Client: The target is a putative pre-16S rRNA nuclease from Bacteroidota, possibly just one domain of it: MTGGRTIGIDFGTKRVGLAIADPLNLFSQPVGTYSPDEVVDVLKRLKADEGLALIVIGWPFEEDGSEGKATERVQNYLNRLANLFPKTRFVKHDERYTTHQARELIKAGSKPSLKKSGRGRVDTAAACIILQEYLEDAY

The starting binder is a nanobody: QVQLQESGGGLVQAGGSLRLSCKASGITFDFSVMTWYRQAPGKERELVALITRRSRTYTVDSVKGRFTISRDNVQNTVYLEMNNLKPEDTAVYYCNANELVALEQYWGQGTQVTVSS

In silico complex, binder last:
């Protein structure tokens, strides 16, 4: 059974981080940071070129495991993507501790940014961590 | 500064064993995917084995059962245990790190493995 590529998403209302798994689903690779609308164009090109089998999207549960405004915003975006990509599978990935740890490491290790790419790196790195955690858990 | 230092290569008789090491510095090692590649003369560099941050491993079919990748996150070192070596395993072996936090890929300088018959 063949499928397309697997994508990781770190959603934000202004900036969305994207990562892609290698064709063997071993490790995540950075794609970039985009607006929510730009992501749709990126995914459409990927689907046309290589297929789009699975989207793993970070799920910002509250610390106690409940859902709130953050998960509601991600759910709305997930619904939009599901309407546009009806054959693509979607997985919600709990990001409470590992993704938070990755963001703290990025902040602690980042040199002061001389350019805007510093913020883009955080979102892309978060997507890479989300996807990598999924790949390690699922395979 | 980032540095990947391979060691443990050398000349060995067919059927012998070697253990390669790659010591990493200047990276967030426990947030890195570590890979061994090799390149024989006149050939393209090829993936040999990979280990994820949580120690899930992948080994190409040609060396499966003979080579084992492992990591030590305290010593920031990845290993390649090579057993039952064959002349076709002769190559320069390279350590590669994909650092998830910095979004950077790093390469070592390589270590020669020569398997004589």
């Amino acid at each position: 059974m063949t499928g397309g590529r697997t994508i990781g998403i770190d959603f934000g209302t202004k900036r969305v981080g994207l990562a892609i798994a290698d064709p063997l689903n071993l490790f995540s690779q950075p794609v970039g940071t985009y607006s929510p609308d730009e992501v749709v164009d990126v995914l459409k090109r990927l689907k046309a070129d290589e297929g789009l089998a699975l989207i793993v999207i970070g799920w910002p549960f509250e610390e106690d495991g409940s859902e709130g405004k953050a998960t509601e915003r991600v759910q709305n975006y997930l619904n939009r993507l599901a309407n546009l990509f009806p054959k693509t599978r979607f997985v919600k990935h709990d990001e409470r501790y590992t993704t938070h740890q990755a963001r703290e490491l990025i902040k602690a290790g980042s040199k002061p940014s001389l350019k805007k790419s510093g913020r883009g790196r955080v979102d892309t790195a978060a997507a890479c961590i989300i996807l990598q955690e999924y790949l390690e858990d699922a395979y | 500064q980032v540095q990947l230092q391979e060691s443990g290569g050398g000349l060995v008789q067919a059927g012998g064993s070697l253990r390669l090491s790659c010591k990493a510095s200047g990276i967030t090692f426990d947030f890195s995917v570590m890979t061994w590649y090799r390149q024989a003369p006149g050939k393209e560099r090829e993936l040999v084995a990979l280990i994820t941050r949580r120690s899930r491993t992948y080994t190409v079919d040609s060396v499966k059962g003979r080579f084992t990748i492992s990591r030590d996150n305290v010593q920031n070192t990845v290993y390649l245990e090579m057993n039952n070596l064959k002349p076709e395993d002769t190559a320069v072996y390279y350590c590669n790190a994909n650092e998830l936090v910095a979004l950077e890929q790093y390469w070592g300088q390589g270590t020669q493995v020569t398997v004589s018959s």

Where do they meet?

Consultant: The site is mostly helical, with hydrophobic target residues such as Leu105, Ile106 and Ile129 and charged ones such as Arg121, Glu133 and Glu136. It also includes the target's Leu24 to Phe27 loop and Tyr139. All three nanobody CDRs take part, and numbering is sequential along each chain rather than by an antibody scheme. Every structure and binding outcome here is computed, not measured.

Client: With the starting binder as the reference, does Val33Ile in CDR1 improve recognition of the target?

Consultant: Yes, predicted recognition improves greatly. Valine rests against the target's Phe27, and isoleucine, one carbon larger, also reaches Gln132, probably filling spare room. Elsewhere, binder Arg53 gains a salt bridge to target Glu133, and binder Leu103 a backbone hydrogen bond to target Arg121. This candidate becomes the reference.

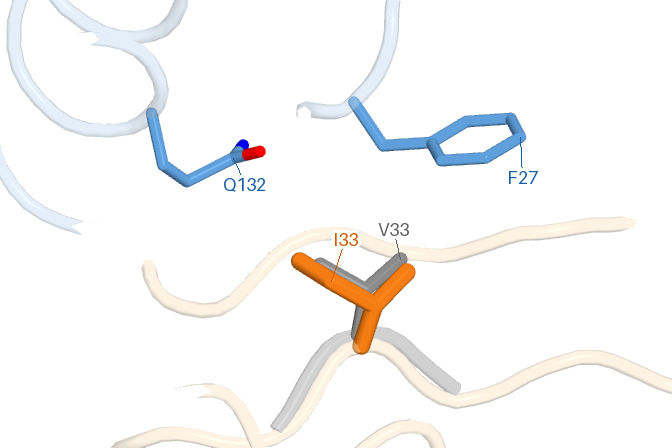
Val33Ile beside target Phe27 and Gln132, with the old side chain gray, the new one orange and target residues blue. The close-ups each come from a single predicted structure, whose polar contacts are dashed; the discussion ignores those that don't recur across predictions.

Client: Is the Phe31Asn variant, also in CDR1, expected to keep, gain or lose binding?

Consultant: It is likely to lose a great deal. The phenylalanine ring lies against the target's Thr98, Gln101, Ala102 and Leu105. With small, polar asparagine the binder cannot be placed reliably, which suggests this helical patch needs nonpolar cover.

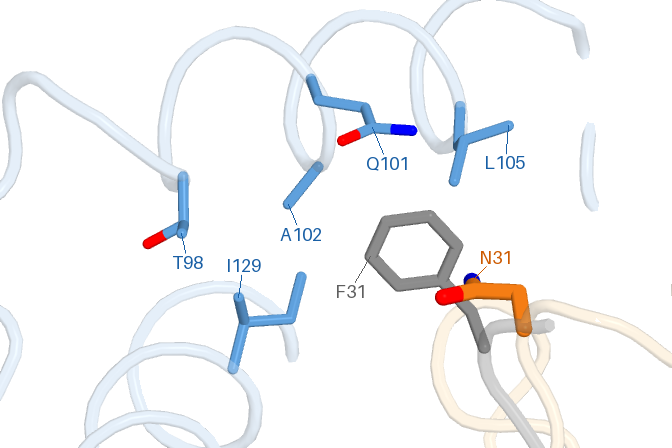
Phe31Asn with target Thr98, Gln101, Ala102, Leu105 and Ile129.

Client: Is the interaction likely to be reinforced by Phe31Leu?

Consultant: No, it is likely to be badly undermined. Leucine is hydrophobic, yet the predicted binding position is again uncertain. The patch seems to need the ring's size or flat shape as well.

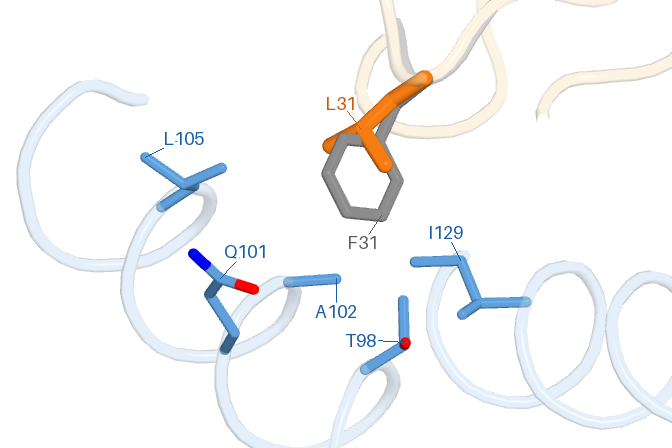
Phe31Leu with target Thr98, Gln101, Ala102, Leu105 and Ile129.

Client: Say we engineer Gly26Tyr into CDR1. Gain, loss, or no real change?

Consultant: No real change is predicted. Glycine only grazes the target's Lys111, and tyrosine finds no consistent partner, so the added ring apparently goes unused. The reference keeps glycine.

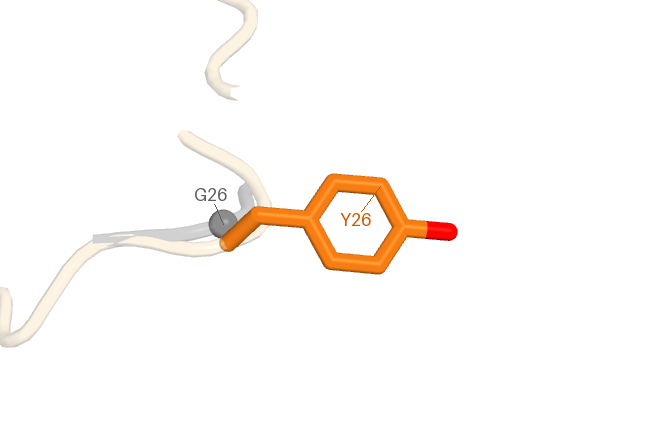
Gly26Tyr, with no target residue close enough to be drawn.

Client: Does Arg53Gln in CDR2 confer better recognition?

Consultant: No, modelled recognition worsens sharply. Arginine forms a salt bridge with the target's Glu133 and a backbone hydrogen bond with Glu136. Neutral glutamine makes neither, merely brushing Gln132 and Glu136. Binder Arg54 also loses its backbone bond to Glu136, while binder Phe31 and Leu103 leave target Thr98 and Cys128 respectively, so the disturbance seems to spread across the interface.

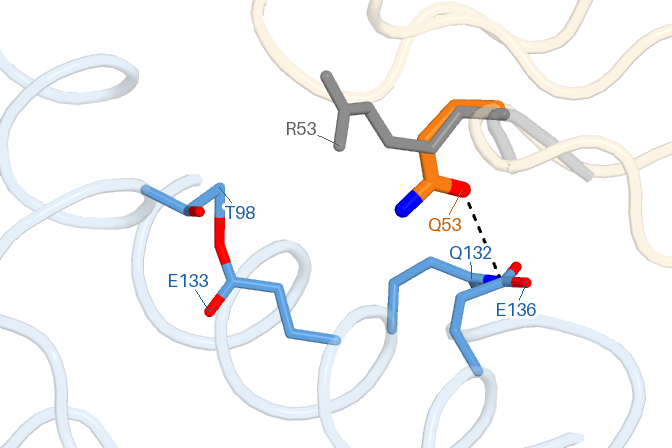
Arg53Gln with target Thr98, Gln132, Glu133 and Glu136.

Client: Should Asn98Arg in CDR3 keep, gain or lose binding?

Consultant: It is likely to keep it. Asparagine has no regular contact with the target, whereas arginine reaches Phe27. However, binder Leu100 parts from target Ile129, Leu103 loses its backbone bond to target Arg121, and Glu104 leaves target Ser113. These changes may cancel out, and the mutation is not carried forward.

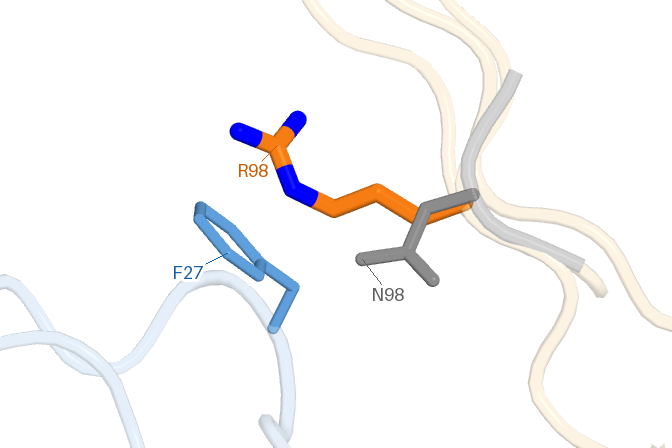
Asn98Arg with target Phe27.

Client: Would Tyr58Gly in CDR2 reinforce the interaction?

Consultant: No, it is expected to undermine it severely. Tyrosine covers the target's Leu24 and Leu26. Glycine has no side chain to offer them, and no dependable binding arrangement emerges, plausibly because that hydrophobic support is gone.

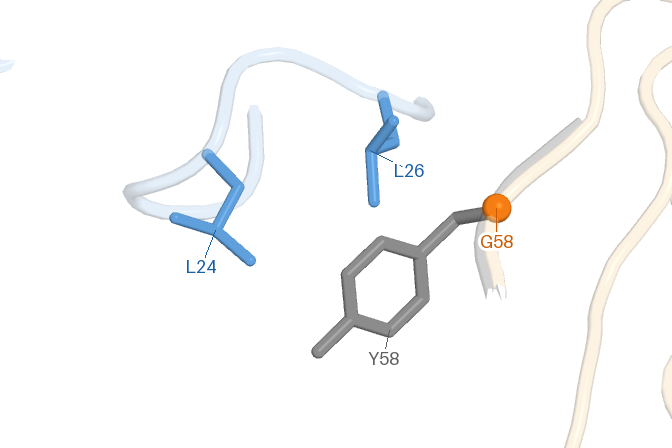
Tyr58Gly, with the variant laid onto the earlier design's pose, beside target Leu24 and Leu26.

Client: Suppose we put in Phe31Thr. Gain, loss, or no real change?

Consultant: A large predicted loss, with the binder's placement in doubt. Threonine is short and partly polar, and presumably cannot span the target surface from Thr98 to Leu105 as the ring does.

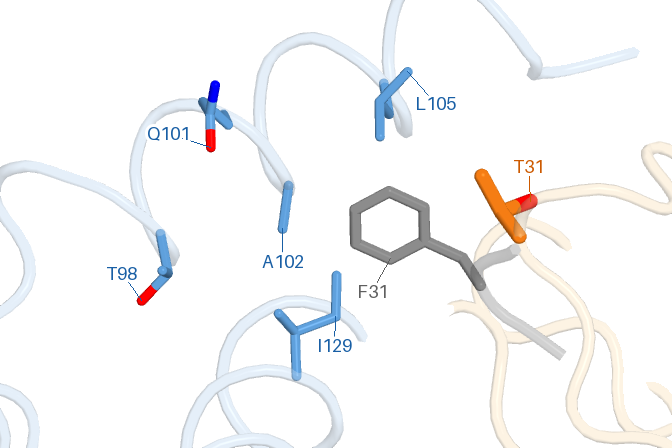
Phe31Thr with target Thr98, Gln101, Ala102, Leu105 and Ile129.

Client: Does Phe31Pro improve recognition?

Consultant: No, recognition is predicted to be much worse, and the modelled complex is unreliable. Proline's small ring folds back onto its own backbone, so it probably leaves the same target patch uncovered and may also bend CDR1.

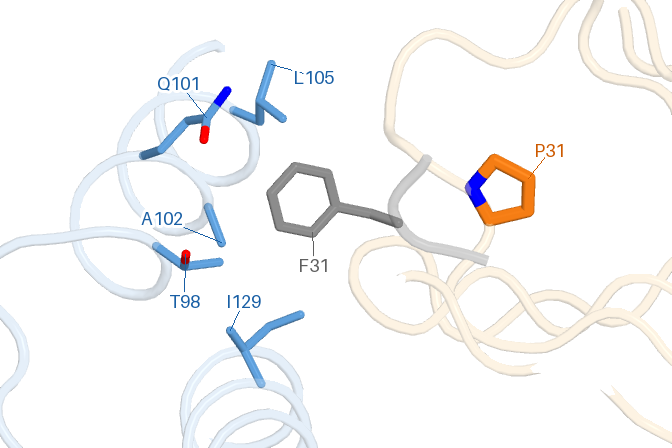
Phe31Pro, with the variant laid onto the earlier design's pose, beside target Thr98, Gln101, Ala102, Leu105 and Ile129.

Client: What is expected of Val101Tyr in CDR3: binding kept, gained or lost?

Consultant: Likely lost, by a wide margin. Valine sits against the target's Ile106, and tyrosine adds Leu105. But binder Arg54 and Leu103 lose their backbone bonds to target Glu136 and Arg121, and binder Leu100 comes away from target Ile129. The ring may be too bulky to let the rest of the binder settle.

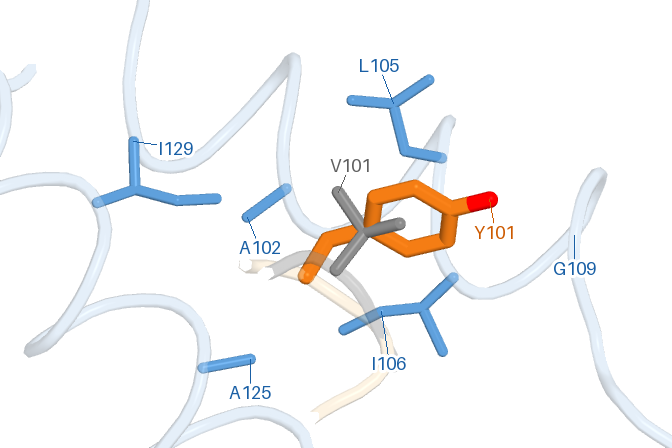
Val101Tyr with target Ala102, Leu105, Ile106, Gly109, Ala125 and Ile129.

Client: Is Arg53Lys likely to reinforce the interaction?

Consultant: No, it is likely to weaken it greatly. Lysine retains arginine's salt bridge to the target's Glu133 and backbone bond to Glu136, and lies along Gln132 and Glu136. Those local contacts do not explain the drop, though positive charge is evidently not enough. Farther off, binder Leu103 loses its backbone bond to target Arg121, and Glu104 its contact with target Ser113.

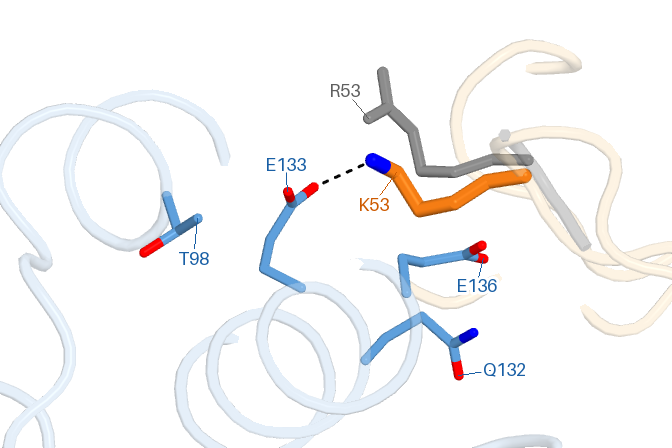
Arg53Lys with target Thr98, Gln132, Glu133 and Glu136.

Client: Say we introduce Ile27Glu in CDR1. Gain, loss, or no real change?

Consultant: A large loss, as modelled. Isoleucine only skims the target's Lys111, glutamate forms no lasting pair with it, and binder Glu104 leaves target Ser113. That hardly accounts for the result. Perhaps isoleucine helps hold CDR1 in shape.

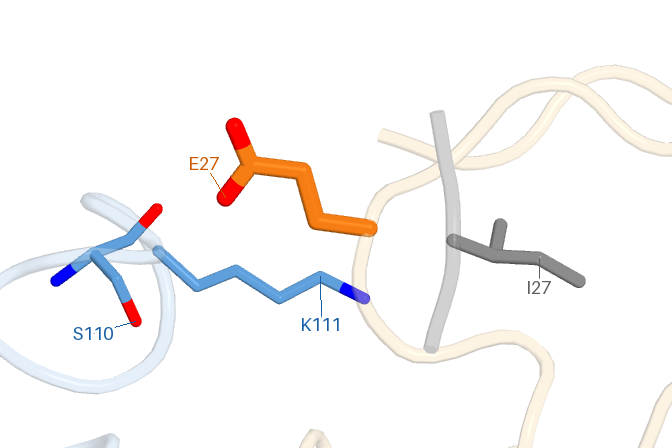
Ile27Glu with target Ser110 and Lys111.

Client: Does Glu99Asp in CDR3 confer improved recognition?

Consultant: Yes, predicted recognition improves, and this candidate becomes the reference. Glutamate makes a salt bridge with the target's Lys111, while the shorter aspartate has no persistent target contact. Binder Leu103 and Glu104 also lose touch with target Cys128 and Ser113. The contacts leave the gain unexplained, but that salt bridge appears dispensable.

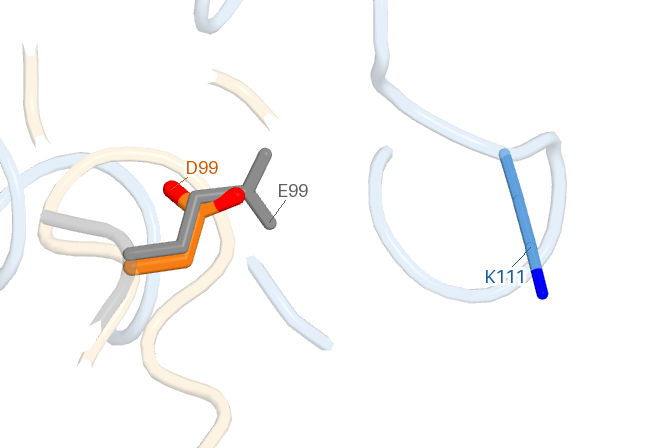
Glu99Asp with target Lys111.

Client: Is the Tyr58Arg variant expected to keep, gain or lose binding?

Consultant: It is likely to lose heavily. Arginine still meets the target's Leu26, but trades Leu24 for Tyr139. Its CDR2 neighbours rearrange too: Arg54 gains a salt bridge and Arg56 a hydrogen bond with target Glu136, while Arg56 lets go of target Asn25 and Leu26, and Arg53 of target Glu133. The new polar links seem a poor exchange for tyrosine's fit against the leucines.

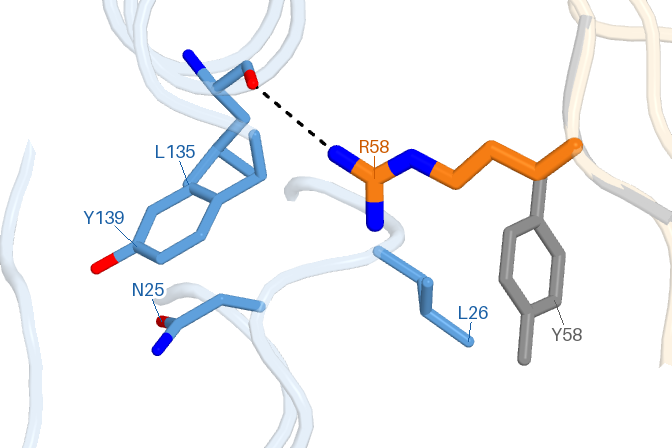
Tyr58Arg, with the old binder laid onto the new pose, beside target Asn25, Leu26, Leu135 and Tyr139.

Client: With Asp99 in place, is Phe31Leu likely to reinforce the interaction?

Consultant: No, it is again predicted to undermine it badly. Here phenylalanine touches the target's Thr98, Ala102, Leu105 and Ile129, and leucine reaches only Ala102 and Leu105. Binder Arg54 loses a salt bridge to target Glu133, and the binder's Ala102 and Glu104 lose their links to target Arg121. The ring's reach may help seat the other loops.

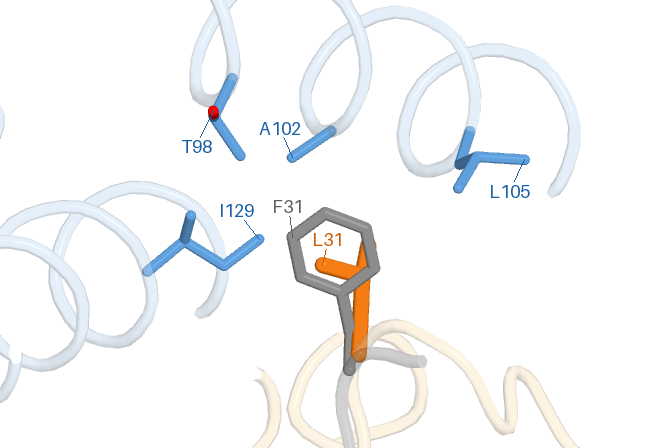
Phe31Leu with target Thr98, Ala102, Leu105 and Ile129.

Client: Say we make Thr28Pro in CDR1. Gain, loss, or no real change?

Consultant: A predicted loss, though a more moderate one. Both residues make only glancing contact with the target's Leu105, and binder Leu103 actually regains target Cys128. The contacts offer no explanation, although proline may restrict the loop unfavorably.

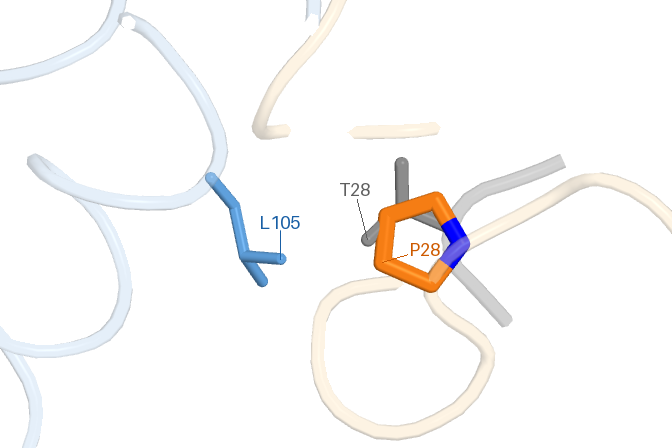
Thr28Pro with target Leu105.

Client: Does Arg53Leu improve recognition?

Consultant: Yes, recognition is predicted to improve, and the mutation is kept. Leucine gives up the salt bridge to the target's Glu133, but preserves the backbone bond to Glu136 and nestles against Gln132 and Glu136. A compact nonpolar side chain may suit their carbon stems better than polar glutamine or flexible lysine, although those candidates have Glu99 rather than Asp99.

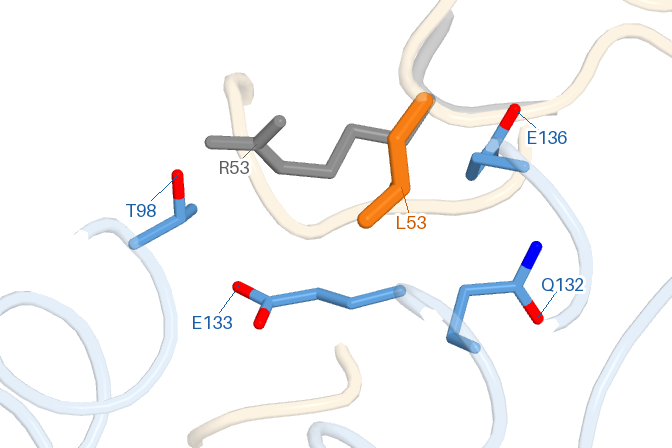
Arg53Leu with target Thr98, Gln132, Glu133 and Glu136.

Client: Which design comes out best overall?

Consultant: The one combining Val33Ile, Glu99Asp and Arg53Leu. Its interface is modelled with confidence, and its predicted binding is far better than the starting binder's. Its sequence is: QVQLQESGGGLVQAGGSLRLSCKASGITFDFSIMTWYRQAPGKERELVALITLRSRTYTVDSVKGRFTISRDNVQNTVYLEMNNLKPEDTAVYYCNANDLVALEQYWGQGTQVTVSS

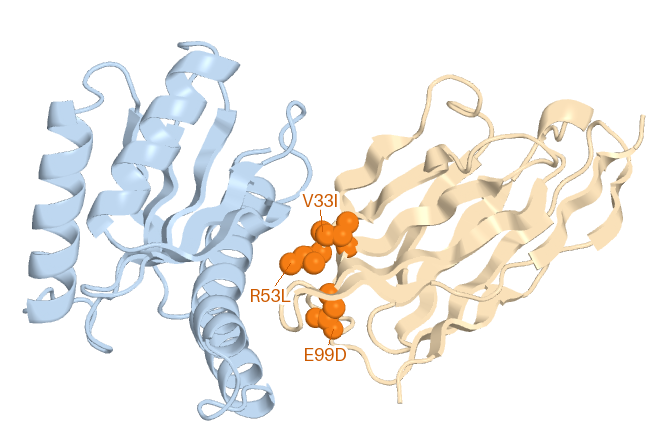
The whole final complex, with the target pale blue, the binder pale orange and the side chains that differ from the start as orange spheres.

Client: So what does this target want from a binder?

Consultant: The predictions favor well-fitted hydrophobic side chains. In CDR1, that means phenylalanine at 31 across the target's Thr98, Ala102, Leu105 and Ile129, and isoleucine at 33 against Phe27 and Gln132. In CDR2, it means leucine at 53 beside target Gln132 and Glu136, and tyrosine at 58 over Leu24 and Leu26. In CDR3, they favor small valine at 101 by target Leu105 and Ile106, and aspartate over glutamate at 99.

Other contacts in the best model are not tested by mutation. Binder Leu50, Leu100 and Leu103 add hydrophobic contact, Thr52 and Arg54 hydrogen-bond to target Glu136, and Arg54 pairs with target Asp137. Binder Arg56 hydrogen-bonds to the backbone of target Asn25, while binder Ala102 and Glu104 hold target Arg121.

The predictions argue against smaller residues at binder position 31, glycine or arginine at 58, glutamine or lysine at 53, a bulky ring at 101, glutamate at 27 and proline at 28. The larger side chains tried at 26 and 98 bring no expected benefit. An added contact or salt bridge is best judged by what happens to the rest of the interface.